An antibody Fv against 2-hydroxy-3-oxopropionate reductase

The starting design is an antibody Fv whose loops gather around a helix of its target, 2-hydroxy-3-oxopropionate reductase.

Target sequence: MIVLPPSPDGGREVTIHGERAGTAYSLFDVMEYLHRAGLPAEDMAVDDPELIEWRGGGPYDWDGSA

Starting design: VH: QVQLVQSGAEVKKPGASVKVSCKGSGYTSTDSYIHWVRQAPGQRLEWIGEIHVSDGYTKYNQKFKGRVTLTVDISASTAYMELSSLRSEDTAVYYCARLPSRSRSGYLDIWGQGTLVTVSS VL: DVVMTQSPLSLPVTPGEPASISCRSSQSRLSPIYSTYLNWYLQKPGQSPQLLIYGVSNRASGVPDRFSGSGSGTDFTLKISRVEAEDVGVYYCMQLGVPQSTFGQGTKVEIK

Co-folded model of the target and the binder:
Amino acid sequence: MIVLPPSPDGGREVTIHGERAGTAYSLFDVMEYLHRAGLPAEDMAVDDPELIEWRGGGPYDWDGSA
Amino acid sequence: QVQLVQSGAEVKKPGASVKVSCKGSGYTSTDSYIHWVRQAPGQRLEWIGEIHVSDGYTKYNQKFKGRVTLTVDISASTAYMELSSLRSEDTAVYYCARLPSRSRSGYLDIWGQGTLVTVSS
Amino acid sequence: DVVMTQSPLSLPVTPGEPASISCRSSQSRLSPIYSTYLNWYLQKPGQSPQLLIYGVSNRASGVPDRFSGSGSGTDFTLKISRVEAEDVGVYYCMQLGVPQSTFGQGTKVEIK
């Protein structure tokens, strides 16, 4: 899963295997997209770099400031 | 501000279906979730399922899978819950609740007034 | 499935005294993603549920500071530092998660 940088509205585009999954506004949305993709979201750490590539800020930085 | 207004009480016979509506002003705008929760008389709150407003993706409590269908009509700002093959045990107050869009935190901030569904033979 | 277990299920209290409600999850909620989704609701008699606490410890708008939440891992607590007559009702912990969201059984708080 790739999570792109926050847009001006605070949303981050999410792609899975090169296809757009949707827009995420929180870690809840990311967890839902993982679940939809059949990944074991209940046991996942959002900071696992083998599962999620965060671009333009990590899992705890959603306002675009580093 | 944002309000969730549910359809009126329903009386149904066993084996019938019911469709409860939840009309709001806020979820016509963006990505939010509508959750459905029920409460049988004197019983605990029971989560039924959720629907993602923007794309219609649903997630259900496994207890209700196969009997419950959640839908949204974005143009009417209305979410629906349909429960089929009704039994007396389905007698409950049914609530809709909003998980707000563009929130970093996950919580149900706005609840509908509840819809009593009575299933009696 | 995550099971949320509340204790006690019934809590008669004397006005002015503290109250404490326990919520235990069947699976650990140590990750920040899971801790942001542990919430408390109050259902007053004849009303819809209302949000009290979100993200374990954050008070919702308009909630008095006598309400506080704490916890981590599997164990979470709601405290009322001094119970008032208007605090009667059923308190629910809830987790939002996958594969599904779950409520605790509820704790009925009443004046004795």

Binder residues are labelled VH or VL, and numbering is sequential along each chain. VH Tyr33, VH Leu99 and VL Tyr37 lie against target Phe28, while VL Ile33 and VL Tyr34 cover target Met31. Around this hydrophobic patch, VH Asp55, VH Lys59 and VH Arg102 form salt bridges with target Arg36, Glu32 and Asp9, respectively. All structures and effects on binding here are computed predictions, not measurements.

1. VH Arg104 hydrogen-bonds to the backbone of target Tyr25 and rests on target Trp62. Imagine the starting design with proline in place of VH Arg104. How does its affinity compare? Result: Predicted affinity is roughly unchanged, so the start remains the running best. Proline makes no lasting contact, but VH Arg102 gains a hydrogen bond to the backbone of target Asp9, which may compensate.

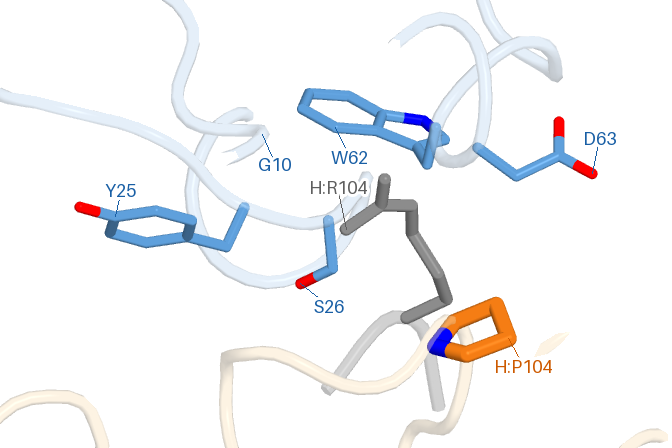
Proline (new side chain, orange) in place of VH Arg104 (old, gray), with target residues including Tyr25, Ser26 and Trp62 (blue). In every panel, a dashed line is a polar contact in that particular model; a bond that most other predictions lack is treated as absent in the text.

2. VL Gly97 only grazes target Glu32. Suppose we put leucine in place of VL Gly97. What happens to binding? Result: Little change is predicted. Leucine merely brushes target Phe28. A backbone hydrogen bond forms between VL Ser31 and target Glu42, perhaps offset by lost contacts with target Tyr60 and the target Tyr25 backbone.

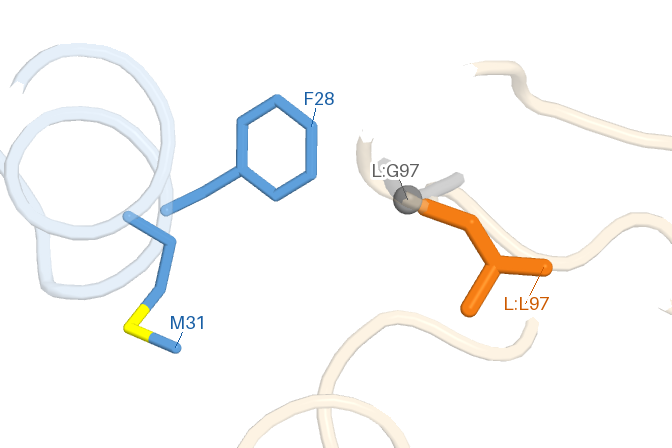
Leucine in place of VL Gly97, with target Phe28 and Met31.

3. VL Pro32 leans on target Tyr60. True or false: glutamine in place of VL Pro32 loosens binding relative to the running best? Result: False; computed binding is about equal. Glutamine finds no stable partner, suggesting that the proline's contact contributes little.

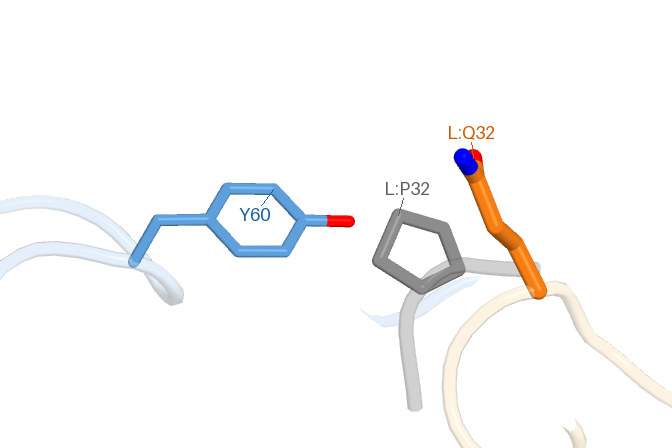
Glutamine in place of VL Pro32, with target Tyr60.

4. VH Lys59, in CDR-H2, forms a salt bridge with target Glu32. What is the likely effect of leucine in place of VH Lys59? Result: A predicted gain in binding, making this the running best. Leucine settles against target His35 and VL Val98 reaches target Phe28, though some contacts go, including that of VL Ile33 with target Val46. Nonpolar packing may be worth more here than a salt bridge, whose partners must shed water to pair.

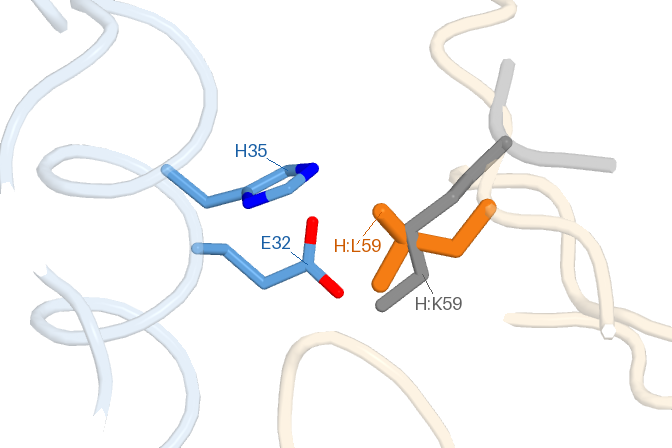
Leucine in place of VH Lys59, with target Glu32 and His35.

5. VH Tyr33 touches target Phe28 and Glu32 and hydrogen-bonds to target Asp29. With isoleucine in place of VH Tyr33, does the binder hold on more firmly? Result: No, it is expected to hold about as firmly as before. Isoleucine hardly reaches the helix, and VH Leu59 and VH Leu99 lose their packing. New hydrogen bonds, from VH His52 to target Glu32 and from VL Tyr37 to the backbone of target Leu27, may make up the difference.

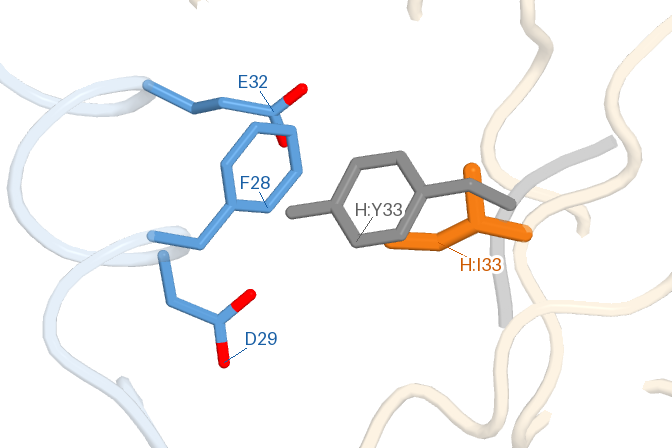
Isoleucine in place of VH Tyr33, with target Phe28, Asp29 and Glu32.

6. VL Val98, in CDR-L3, nestles among target Phe28, Met31, Glu32 and His35. Imagine the running best with histidine in place of VL Val98. How does its affinity compare? Result: Predicted affinity is lower, so valine stays. Histidine keeps those neighbours and adds a hydrogen bond to target Glu32, but VL Leu96 comes away from target Phe28. The larger, more polar ring probably suits this site less well than compact valine.

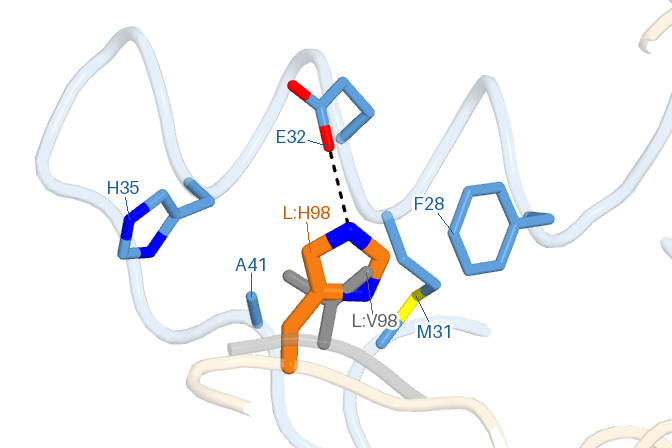
Histidine in place of VL Val98, with target Phe28, Met31, Glu32 and His35.

7. VH Tyr57 lies against target Arg36. Suppose we introduce lysine in place of VH Tyr57. What happens to binding? Result: It is predicted to stay much the same. Lysine also lies along the arginine, and VH Glu50 gains contact with target Phe28. Lysine's hydrocarbon stem may stand in for the ring despite the like charges.

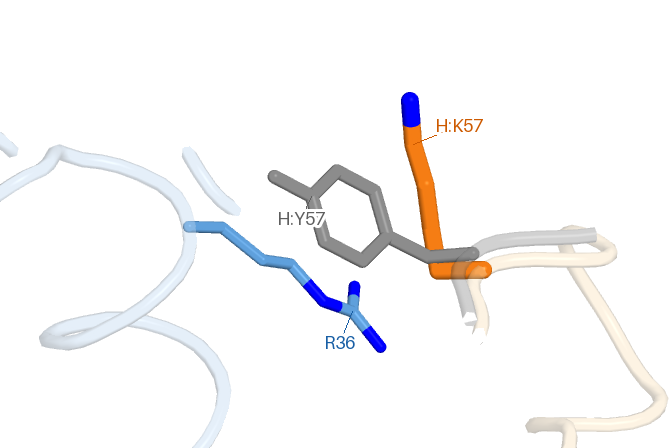
Lysine in place of VH Tyr57, with target Arg36.

8. VL Arg29 makes a salt bridge with target Asp43. True or false: asparagine in place of VL Arg29 weakens binding? Result: False; modelled binding roughly matches the running best. Asparagine makes no persistent contact, so the bridge appears dispensable.

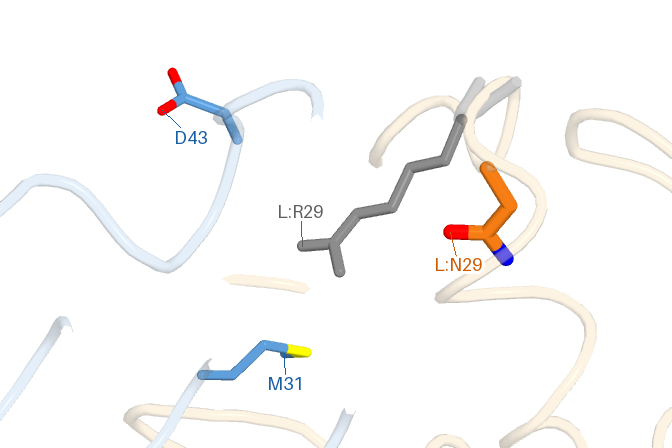
Asparagine in place of VL Arg29, with target Met31 and Asp43.

9. VH Gly106, in CDR-H3, has no consistent contact with the target. What is the likely effect of lysine in place of VH Gly106? Result: Binding is predicted to improve, and the change joins VH Leu59 in the running best. Lysine lies across target Phe28 and forms a salt bridge with target Asp29. VH Tyr33 leaves those two residues and hydrogen-bonds to target Glu32, VH Leu59 loses target His35, and CDR-L1 gains packing on target Asp43 and Val46. A nonpolar stem with a positive tip plausibly suits an aromatic ring beside an acid.

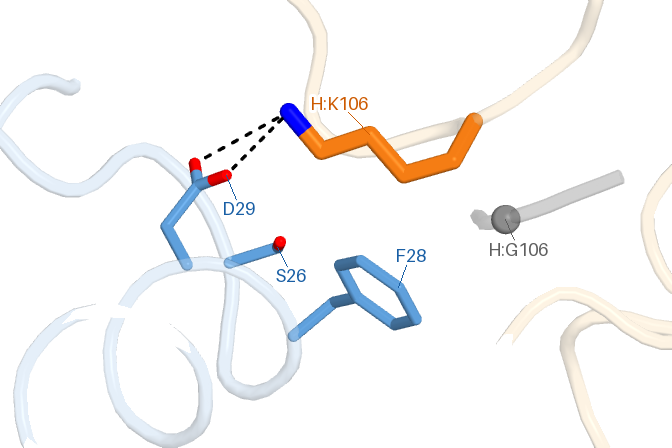
Lysine in place of VH Gly106, with target Ser26, Phe28 and Asp29.

10. VL Gly97 now skims target Phe28. With serine in place of VL Gly97, is the hold firmer? Result: No, the predicted hold is about the same. Serine touches the ring just as lightly, and its hydroxyl apparently finds nothing useful on the target.

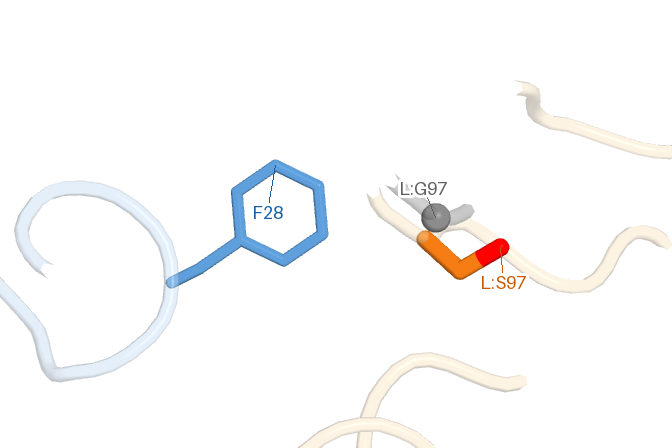
Serine in place of VL Gly97, with target Phe28.

11. In the running best, VL Arg29 forms its salt bridge with target Glu42. Imagine histidine in place of VL Arg29. How does affinity compare? Result: Computed affinity is comparable. Histidine has no regular target partner, and VL Tyr34 loses its hydrogen bond to the backbone of target Ala41. Neither lost interaction seems essential.

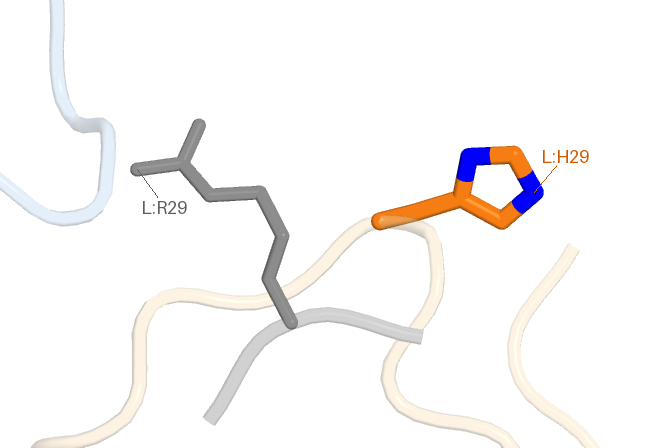
Histidine in place of VL Arg29, with the old binder laid onto the new pose and no target residue near enough to draw.

12. VL Pro32, in CDR-L1, now rests against target Asp43. Suppose we put lysine in place of VL Pro32. What happens to binding? Result: It is predicted to strengthen, and this becomes the running best. The lysine's backbone hydrogen-bonds to target Asp43, while VL Tyr34 and VL Val98 close onto target Ala41. Replacing proline frees a backbone NH, but glutamine does that too, without benefit in trial 3. The difference may lie in positive charge near an acidic loop, or in the changes carried forward since then.

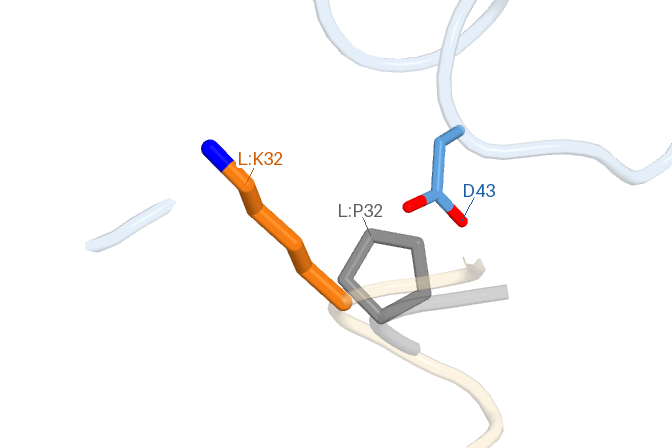
Lysine in place of VL Pro32, with target Asp43.

13. VH His52 hydrogen-bonds to target Arg36. True or false: aspartate in place of VH His52 makes binding less tight? Result: False; it is predicted to be about level. Aspartate forms a salt bridge with the arginine, and VH Tyr33 switches its hydrogen bond from target Glu32 to target Arg36. With VH Asp55 already paired there, a second acid may add little.

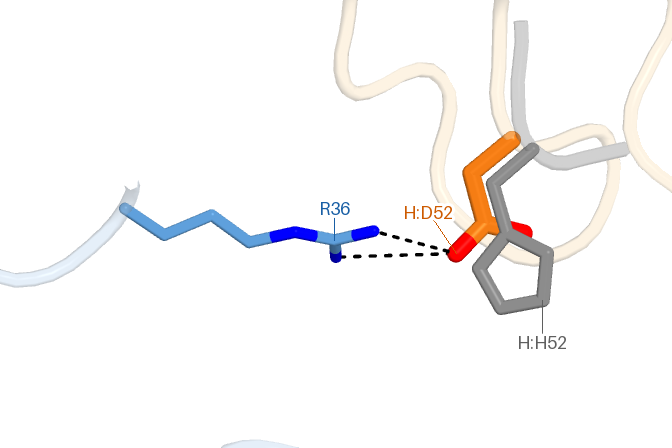
Aspartate in place of VH His52, with target Arg36.

14. VL Gly97 still sits at the fringe of target Phe28. What is the likely effect of serine in place of VL Gly97, now that VL Lys32 is present? Result: No real change is expected. Serine again scarcely meets the ring. VH Arg104 gains a hydrogen bond to the backbone of target Trp62, with no evident benefit.

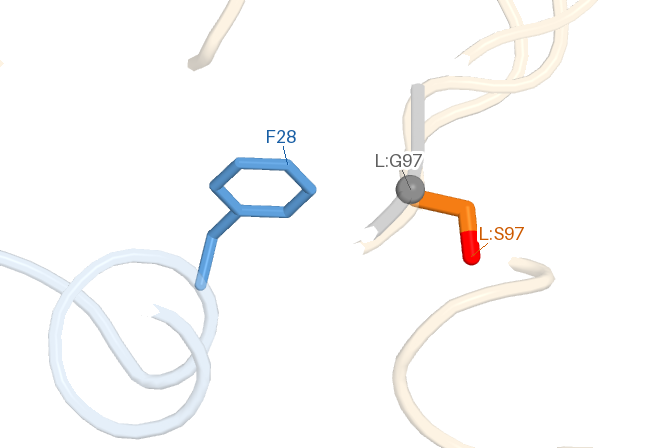
Serine in place of VL Gly97, beside target Phe28.

15. Consider that same glancing contact with target Phe28. With leucine in place of VL Gly97, does the running best grip more firmly? Result: No, the modelled grip is much as before. Leucine makes only marginal contact with the ring. VH Arg104 bonds to the backbone of target Trp62, while VL Ile33 loses its backbone hydrogen bond to target Asp43. Extra bulk here seems to find little surface to cover.

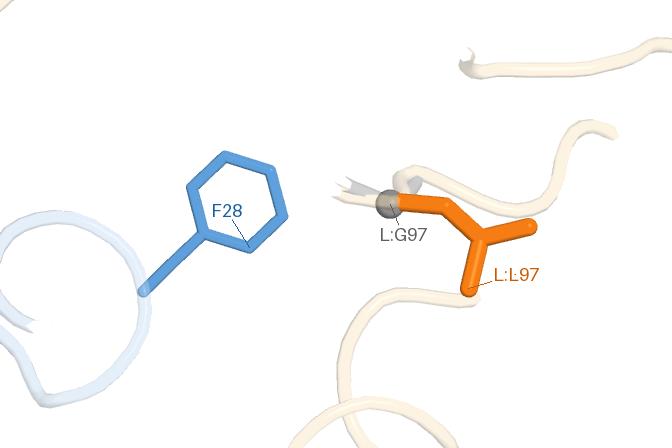
Leucine in place of VL Gly97, with target Phe28.

16. VH Tyr33 both presses against target Glu32 and hydrogen-bonds to it. Imagine leucine in place of VH Tyr33. How does affinity compare? Result: Predicted affinity is similar, and the running best stands. Leucine falls out of contact, but VH His52 picks up a hydrogen bond to target Glu32, as it does in the isoleucine variant, and may cover the loss.

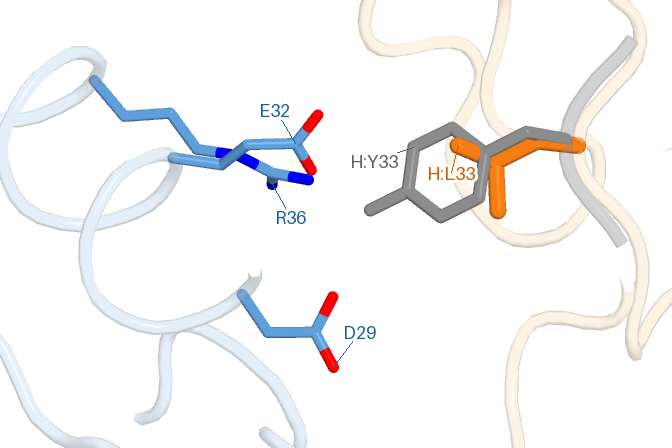
Leucine in place of VH Tyr33, with target Asp29, Glu32 and Arg36.

The best design overall carries leucine in place of VH Lys59, lysine in place of VH Gly106 and lysine in place of VL Pro32. It is predicted to bind far better than the start, and its interface is modelled with confidence.

Final design: VH: QVQLVQSGAEVKKPGASVKVSCKGSGYTSTDSYIHWVRQAPGQRLEWIGEIHVSDGYTLYNQKFKGRVTLTVDISASTAYMELSSLRSEDTAVYYCARLPSRSRSKYLDIWGQGTLVTVSS VL: DVVMTQSPLSLPVTPGEPASISCRSSQSRLSKIYSTYLNWYLQKPGQSPQLLIYGVSNRASGVPDRFSGSGSGTDFTLKISRVEAEDVGVYYCMQLGVPQSTFGQGTKVEIK

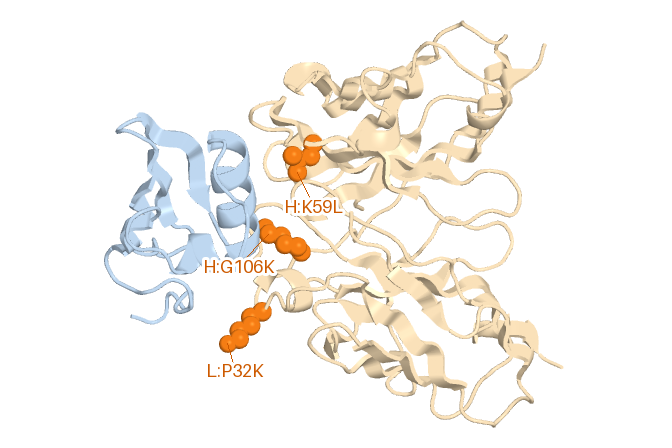
The final complex, with the target pale blue, the binder pale orange and side chains that differ from the start as orange spheres.

What, then, does this target want? The predictions favor nonpolar cover over target Leu27, Phe28, Met31 and His35, supplied by VL Ile33, Tyr34, Tyr37, Leu96, Val98 and Pro99. They favor lysine at VH 106, spanning target Phe28 and Asp29, and lysine at VL 32, beside target Asp43. They also prefer leucine to lysine at VH 59, although its contact with target His35 does not persist and so cannot fully explain the preference. The salt bridges from VH Asp55 to target Arg36 and from VH Arg102 to target Asp9 appear in both the starting and final designs, but no trial tests them.

The predictions argue against histidine at VL 98, where a compact hydrophobic side chain does better. The changes tried at VH 33, 52, 57 and 104 and at VL 29 and 97 make little computed difference. Avoid judging a change by an added hydrogen bond or salt bridge alone, since each predicted gain here also comes with new packing against the target.